Student: The target is a bacterial YdhG-like domain-containing protein: MSAPVVPADVVLALSRHPARVRKQLLDIRLTIFATASATGGVGPLTETLKWGEPAYLTEKTRSGTTIRLGISKLAPDKAAVFFNCRTNLVENFRAHFADTFDFEGNRALIVPASMPLEETPLALCLRMALTYHRRDNG

The starting nanobody, numbered sequentially like the target, is: EVQLVESGGGLVQPGGSLTLSCAASGFTSSPDFMAWYRQAPGKKRELVAGIYDGGKTYYMDSVKGRFTISRDNAKNSVYLQMNSLRAEDTAVYYCAAFPLGGGSKSYWGQGTLVTVSS

Computed backbone of the complex, before any changes:
Amino acid sequence: MSAPVVPADVVLALSRHPARVRKQLLDIRLTIFATASATGGVGPLTETLKWGEPAYLTEKTRSGTTIRLGISKLAPDKAAVFFNCRTNLVENFRAHFADTFDFEGNRALIVPASMPLEETPLALCLRMALTYHRRDNG
Amino acid sequence: EVQLVESGGGLVQPGGSLTLSCAASGFTSSPDFMAWYRQAPGKKRELVAGIYDGGKTYYMDSVKGRFTISRDNAKNSVYLQMNSLRAEDTAVYYCAAFPLGGGSKSYWGQGTLVTVSS
Repeated sequence: MSAPVVPADVVLALSRHPARVRKQLLDIRLTIFATASATGGVGPLTETLKWGEPAYLTEKTRSGTTIRLGISKLAPDKAAVFFNCRTNLVENFRAHFADTFDFEGNRALIVPASMPLEETPLALCLRMALTYHRRDNG
Repeated sequence: EVQLVESGGGLVQPGGSLTLSCAASGFTSSPDFMAWYRQAPGKKRELVAGIYDGGKTYYMDSVKGRFTISRDNAKNSVYLQMNSLRAEDTAVYYCAAFPLGGGSKSYWGQGTLVTVSS
């Protein structure tokens, strides 16, 4: 499933980054849209900027919490995926996937620079964020 | 109530095989991701293998080619076929399920001990 054309303001926001990090961020963007499309109850995403960073919201369904893309200041050569620090998302991701991803505080998942995204559990992390407020399936 | 019950652990010689099973009950629909974790004494719990509802799999590097995860969505069951076992595979193995929604909940079994010893 292809993602929508990148909006001009998102293009500008990503243009600040070196080509390799920008490519990684764009690949993660594709994964966010593919994950949303493949996950029931998520619906269309709103793509906008928050604090100058691309942000992905489930405004129509309100099923999830905001996902933002950017870089970690401590590791600016690697893409970062940011989650609302008031959720338990990063805490749980660290507990379950610390062998694959690095983490910054309770807010960021740091994606390995050389690892193909499909070989990581990134899609699961995104599904959990995109359904965070959806009713419990258990 | 949601419950996960593991079985199939035991003592096995190096090079041997075991099949772990996990039966999940209390879910209204199949969990999105089911997985096996293991924890050796003095070590952190680590993800061994996982499988999505649609069948896509994930394996930690040290078990690739030796372990196979599978699931039966009709039974909400997940299995781990472990071949070519090594001493370093000795651990308590835990079944986990990750349904979507509900604030990122996860459900865990009680664990089953696998001992690989000559």

All structures and binding outcomes here are computed predictions, not measurements.

Is the mutant with L to Q at position 100 and G to K at position 103 predicted to be the better binder?

Tutor: No, it is predicted comparable, so the starting design remains the baseline. In CDR3, L100 rests against target R127 and T131, whereas glutamine only grazes R134 and N137. K103 lies against target Y132 but lacks glycine's backbone hydrogen bonds to N88 and Y132. The binder shifts, losing further hydrogen bonds while its Y58 meets target T120 and P121, so gains may offset losses.

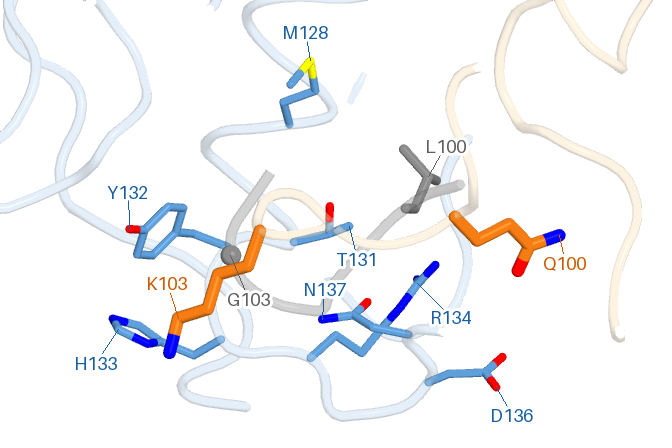
Edits L to Q at position 100 and G to K at position 103 near target T131, Y132 and R134, with old side chains gray, new ones orange and target residues blue. Throughout, dashed lines are the polar contacts of just the one model drawn; a bond that most other predictions lack is treated as absent in the text.

Student: Is G to D at position 101, with G to Q at position 103, expected to enhance or reduce affinity?

Tutor: It is expected to reduce it greatly. The backbones of these glycines hydrogen-bond to target T131, N88 and Y132, and the mutant has no reliable placement. Added side chains may disturb the loop, though neither edit can be blamed alone.

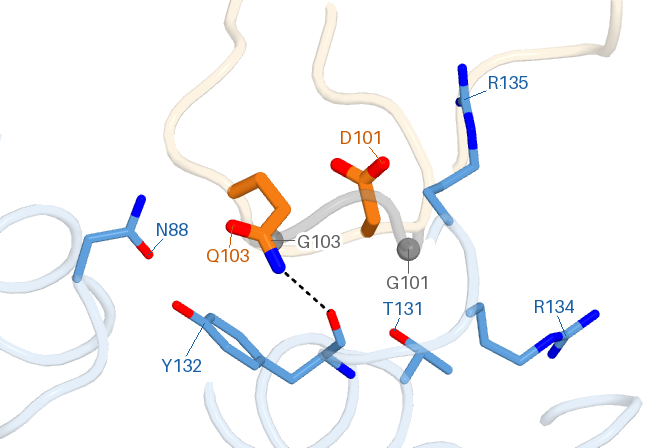
G to D at position 101 and G to Q at position 103, near target N88, T131 and Y132.

Student: Does Y to F at position 52 make the association less stable?

Tutor: Yes, the predicted association is less stable. In CDR2, Y52 contacts target L124 and R127 and hydrogen-bonds to the L124 backbone. Phenylalanine lacks the hydroxyl for that bond, a plausible cause, although the mutant's pose is uncertain.

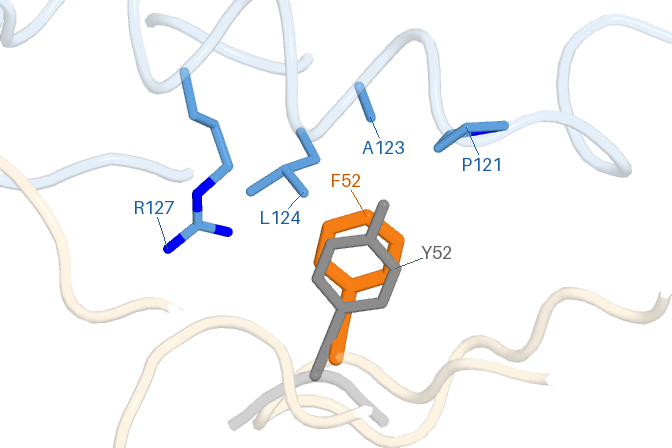
Y to F at position 52, near target L124 and R127.

Student: In the model, does G to H at position 103 tighten or loosen the complex?

Tutor: Neither; the modelled complex is about as tight. Histidine keeps the backbone bonds to target N88 and Y132, leans on Y132 and adds a hydrogen bond to H133. There seems to be room for a side chain, but the extra contacts bring no evident benefit.

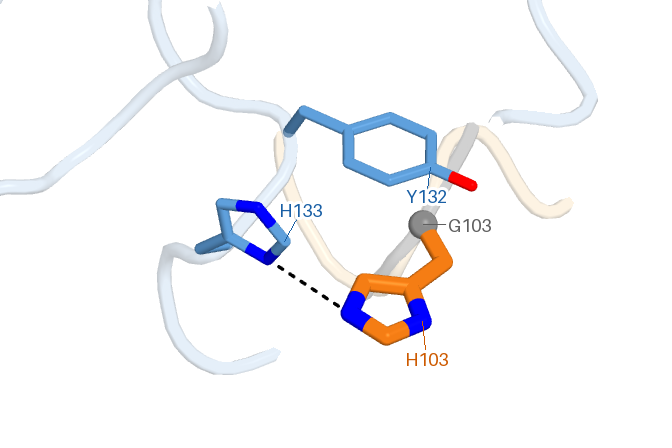
G to H at position 103, beside target Y132 and H133.

Student: Does G to N at position 102 favour or disfavour binding?

Tutor: It favours predicted binding, and this mutant becomes the baseline. Asparagine retains glycine's backbone bond to target R134, while also touching D136 and hydrogen-bonding to its backbone. This short polar attachment probably outweighs the loss of a bond from binder T28 to target N137.

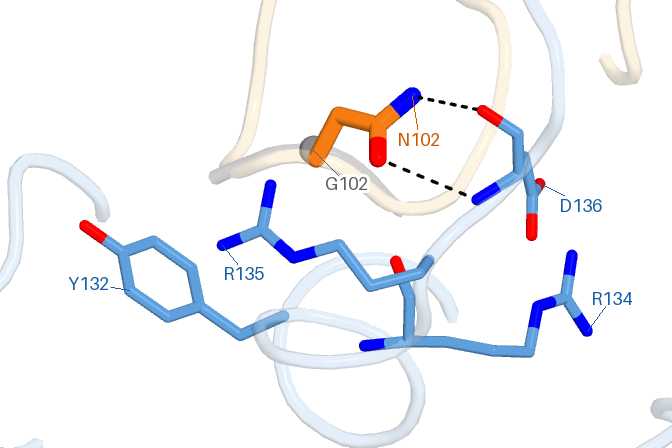
G to N at position 102, near target R134 and D136.

Student: Does G to Q at position 101 hurt or help?

Tutor: It hurts predicted binding badly. The baseline's G101 bonds through its backbone to target T131, and with glutamine no convincing complex emerges. The loop may need glycine's small size or its access to unusual backbone angles.

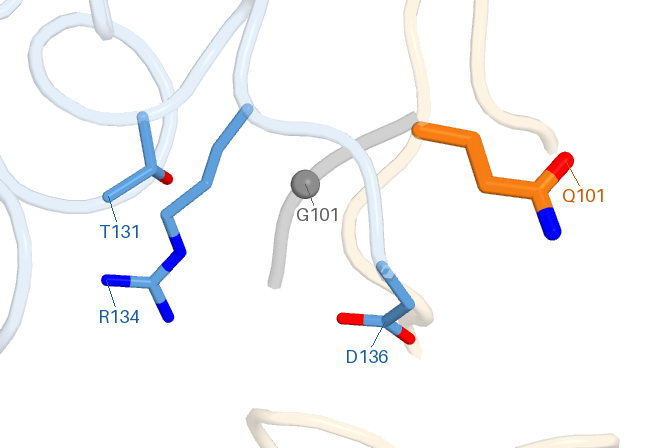
G to Q at position 101, near target T131, R134 and D136.

Student: Is the mutant with S to R at position 106 predicted to bind better?

Tutor: No, it is predicted far worse. This CDR3 serine only brushes target H96, so lost contacts hardly explain the drop. A long, charged arginine may not fit there, but its placement is too uncertain to tell.

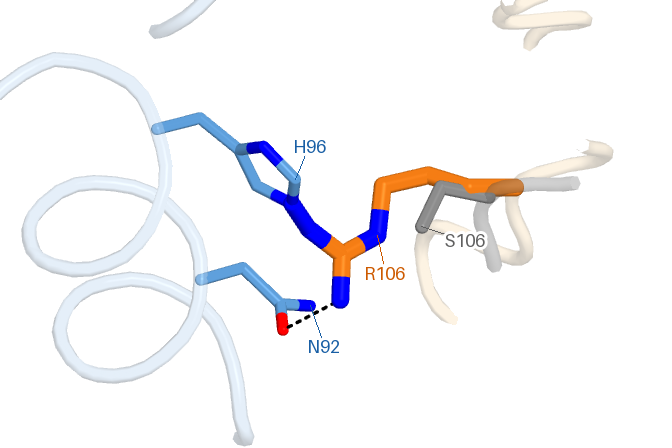
S to R at position 106, near target N92 and H96.

Student: Is D to R at position 32 expected to be affinity-enhancing or affinity-reducing?

Tutor: It is expected to be strongly reducing. D32 in CDR1 forms a salt bridge with target R127. Arginine would replace that attraction with two neighbouring positive charges, which may be why the mutant has no dependable pose.

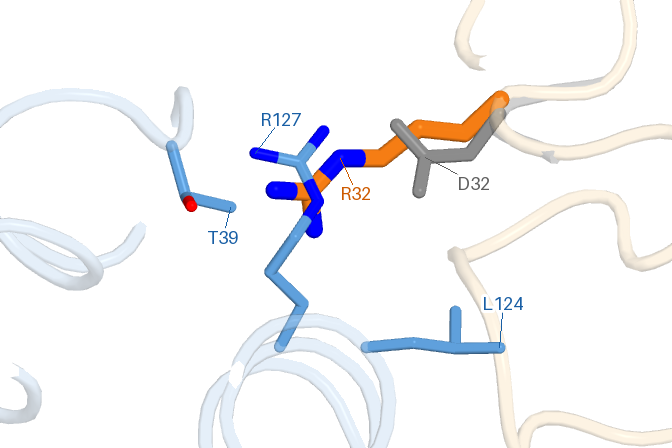
D to R at position 32, laid onto the baseline's pose near target L124 and R127.

Student: Does L to R at position 100 destabilize the association?

Tutor: Yes, the modelled association becomes much less stable. In this baseline, L100 nestles against target R127, M128 and T131. The mutant cannot be placed reliably; extra length and a positive charge beside target R127 are likely liabilities.

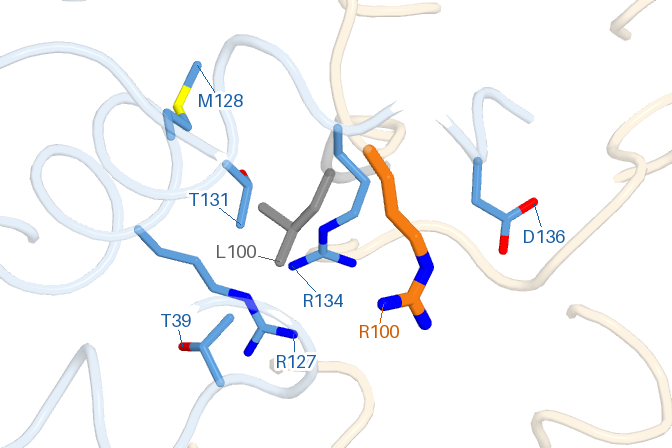
L to R at position 100, near target R127, M128 and T131.

Student: Do F to V at position 33 and G to D at position 101 together tighten or loosen the complex?

Tutor: They loosen the modelled complex greatly, leaving its arrangement unclear. In the baseline, F33 of CDR1 covers target L124, and G101 bonds to target T131. Valine offers less surface, and aspartate removes a glycine that already appears sensitive, but their effects cannot be separated.

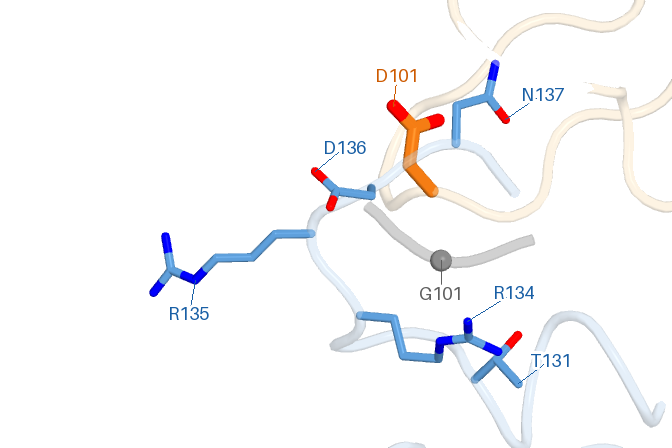
G to D at position 101, near target T131, R134 and D136.

Student: Comment on whether S to F at position 104 favours binding.

Tutor: It strongly favours binding in the prediction, and joins N102 in the baseline. Serine touches target M128 and makes a backbone hydrogen bond to N92. Phenylalanine gives up that bond but spreads across target N92, F93, H96 and M128, so burying this largely nonpolar patch probably drives the gain. Binder F98 also reaches target M128, and binder K64 gains a salt bridge with target E119.

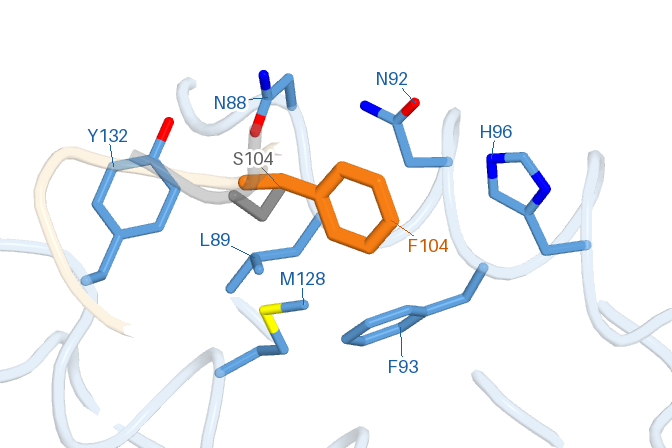
S to F at position 104, among target N92, F93, H96 and M128.

Student: Do D to L at position 53 and K to L at position 105 hurt or help?

Tutor: Neither, by prediction, so the baseline stands. D53 in CDR2 only skims target R127, and its replacement has no lasting contact. K105 in CDR3 grazes target M128 and G138, while leucine grazes just M128. Both positions seem peripheral here, and a new contact between binder F104 and target L89 makes no clear difference.

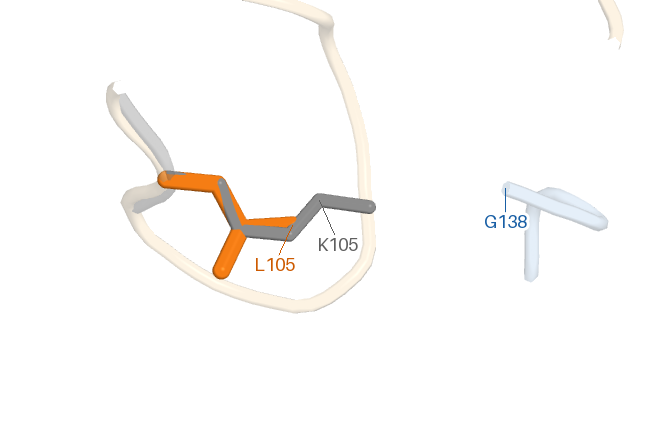
K to L at position 105, near target G138.

Student: Is the mutant with D to W at position 32 and L to R at position 100 the better binder in the prediction?

Tutor: No, it is predicted much worse, with no trustworthy pose. Both original residues lie against target R127. The edits remove the salt bridge to it and bring a positive charge nearby. Arginine is already unfavourable alone, so tryptophan's share is unknown.

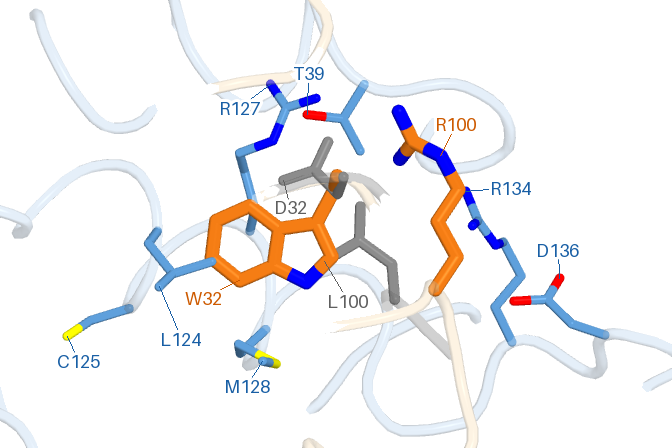
D to W at position 32 and L to R at position 100, laid onto the baseline's pose near target L124, R127 and M128.

Student: Should we expect L to H at position 100 to enhance or reduce affinity?

Tutor: A large reduction is expected. Leucine fits against target R127, M128 and T131, whereas the histidine mutant finds no well-defined position. A rigid, polar ring may suit that space poorly.

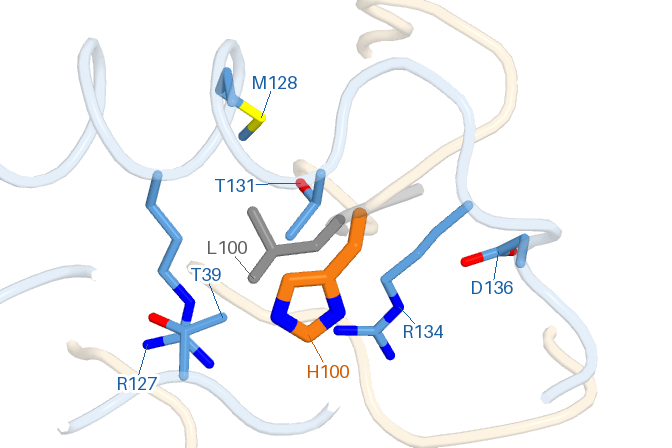
L to H at position 100, near target R127, M128 and T131.

Student: Does F to Y at position 33 make the association less stable?

Tutor: Yes, it is computed to be less stable. Either ring sits against target L124, so the contacts do not explain the loss. The added hydroxyl may be costly to bury beside a nonpolar side chain.

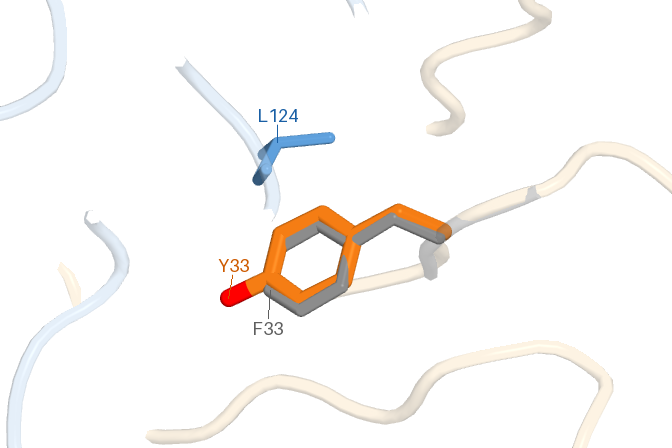
F to Y at position 33, beside target L124.

Student: In the model, does L to F at position 100 tighten or loosen the complex?

Tutor: It loosens the modelled complex considerably. Phenylalanine keeps leucine's contacts with target R127, M128 and T131 and adds L124, while binder Y37 gains a hydrogen bond to target H96. Those contacts do not account for the result. Shape may matter: rings and arginine fare badly here, while glutamine, flexible and nearer leucine's size, is tolerated in a double mutant.

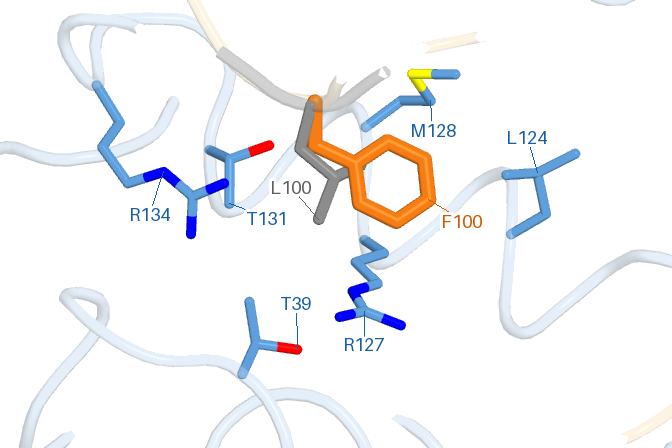
L to F at position 100, near target L124, R127, M128 and T131.

Student: Do F to L at position 98 and F to S at position 104 together favour or disfavour binding?

Tutor: They strongly favour predicted binding, and both enter the baseline. In CDR3, F98 contacts target H96, L124 and M128; leucine contacts H96, F97 and M128. The restored S104 loses the ring's broad packing but hydrogen-bonds to target N92 and the M128 backbone. Binder F33 reaches target F97, binder Y37 bonds to target H96, and binder E46 no longer sits near the like-charged target D99. The binder loses its Y52 hydrogen bond and K64 salt bridge.

This mutant differs only at position 98 from the earlier baseline with N102 and S104, which it outranks, so leucine earns the credit, perhaps by letting the surfaces settle together better. Leucine alongside F104 is untested.

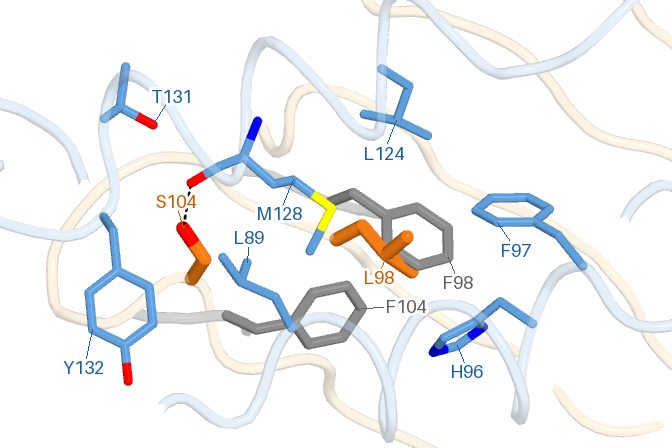
F to L at position 98 and F to S at position 104, near target H96, F97 and M128.

Student: On this baseline, does F to Y at position 33 hurt or help?

Tutor: It hurts predicted binding again. Both rings contact target F97 and L124, but the binder's framework L47 loses its packing against target F97 and its backbone bond to D99. A new contact between binder S104 and target Y132 apparently does not compensate. Both comparisons suggest this spot prefers a ring without a hydroxyl.

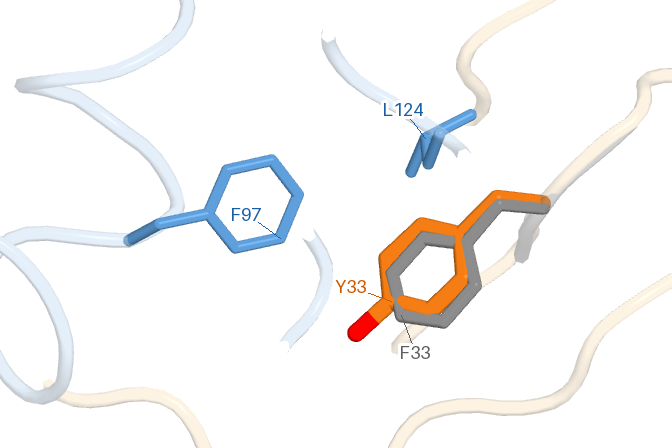
F to Y at position 33, beside target F97 and L124.

Student: Which design ranks best overall?

Tutor: The one carrying F to L at position 98 and G to N at position 102, predicted to bind far better than the start and with a confidently modelled interface: EVQLVESGGGLVQPGGSLTLSCAASGFTSSPDFMAWYRQAPGKKRELVAGIYDGGKTYYMDSVKGRFTISRDNAKNSVYLQMNSLRAEDTAVYYCAALPLGNGSKSYWGQGTLVTVSS

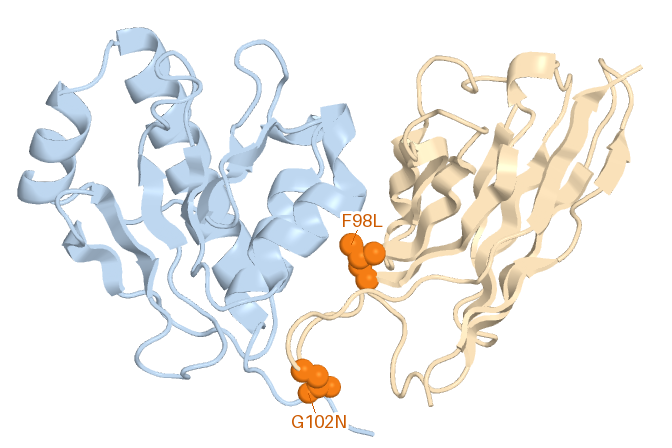
The final complex, with the target pale blue, the binder pale orange and the changed side chains, L98 and N102, as orange spheres.

Student: What does this target want from a binder?

Tutor: The predictions favour nonpolar side chains of the right shape over target H96, F97, L124 and M128: leucine at binder positions 98 and 100 and phenylalanine at 33, flanked by framework Y37, L47 and W108. They also favour aspartate at 32 to pair with target R127, and tyrosine at 52 against target L124.

Along CDR3, they favour glycine at 101 and asparagine at 102, hydrogen-bonding to target T131, R134 and D136. Position 103 tolerates histidine as well as glycine. Serine at 104 serves well with L98, while phenylalanine is preferred there with F98.

The edits to avoid, by these predictions, are arginine at 32, 100 or 106, rings at 100, replacing G101, adding a hydroxyl at 33 and removing the one at 52. Extra contacts alone do not ensure better predicted binding.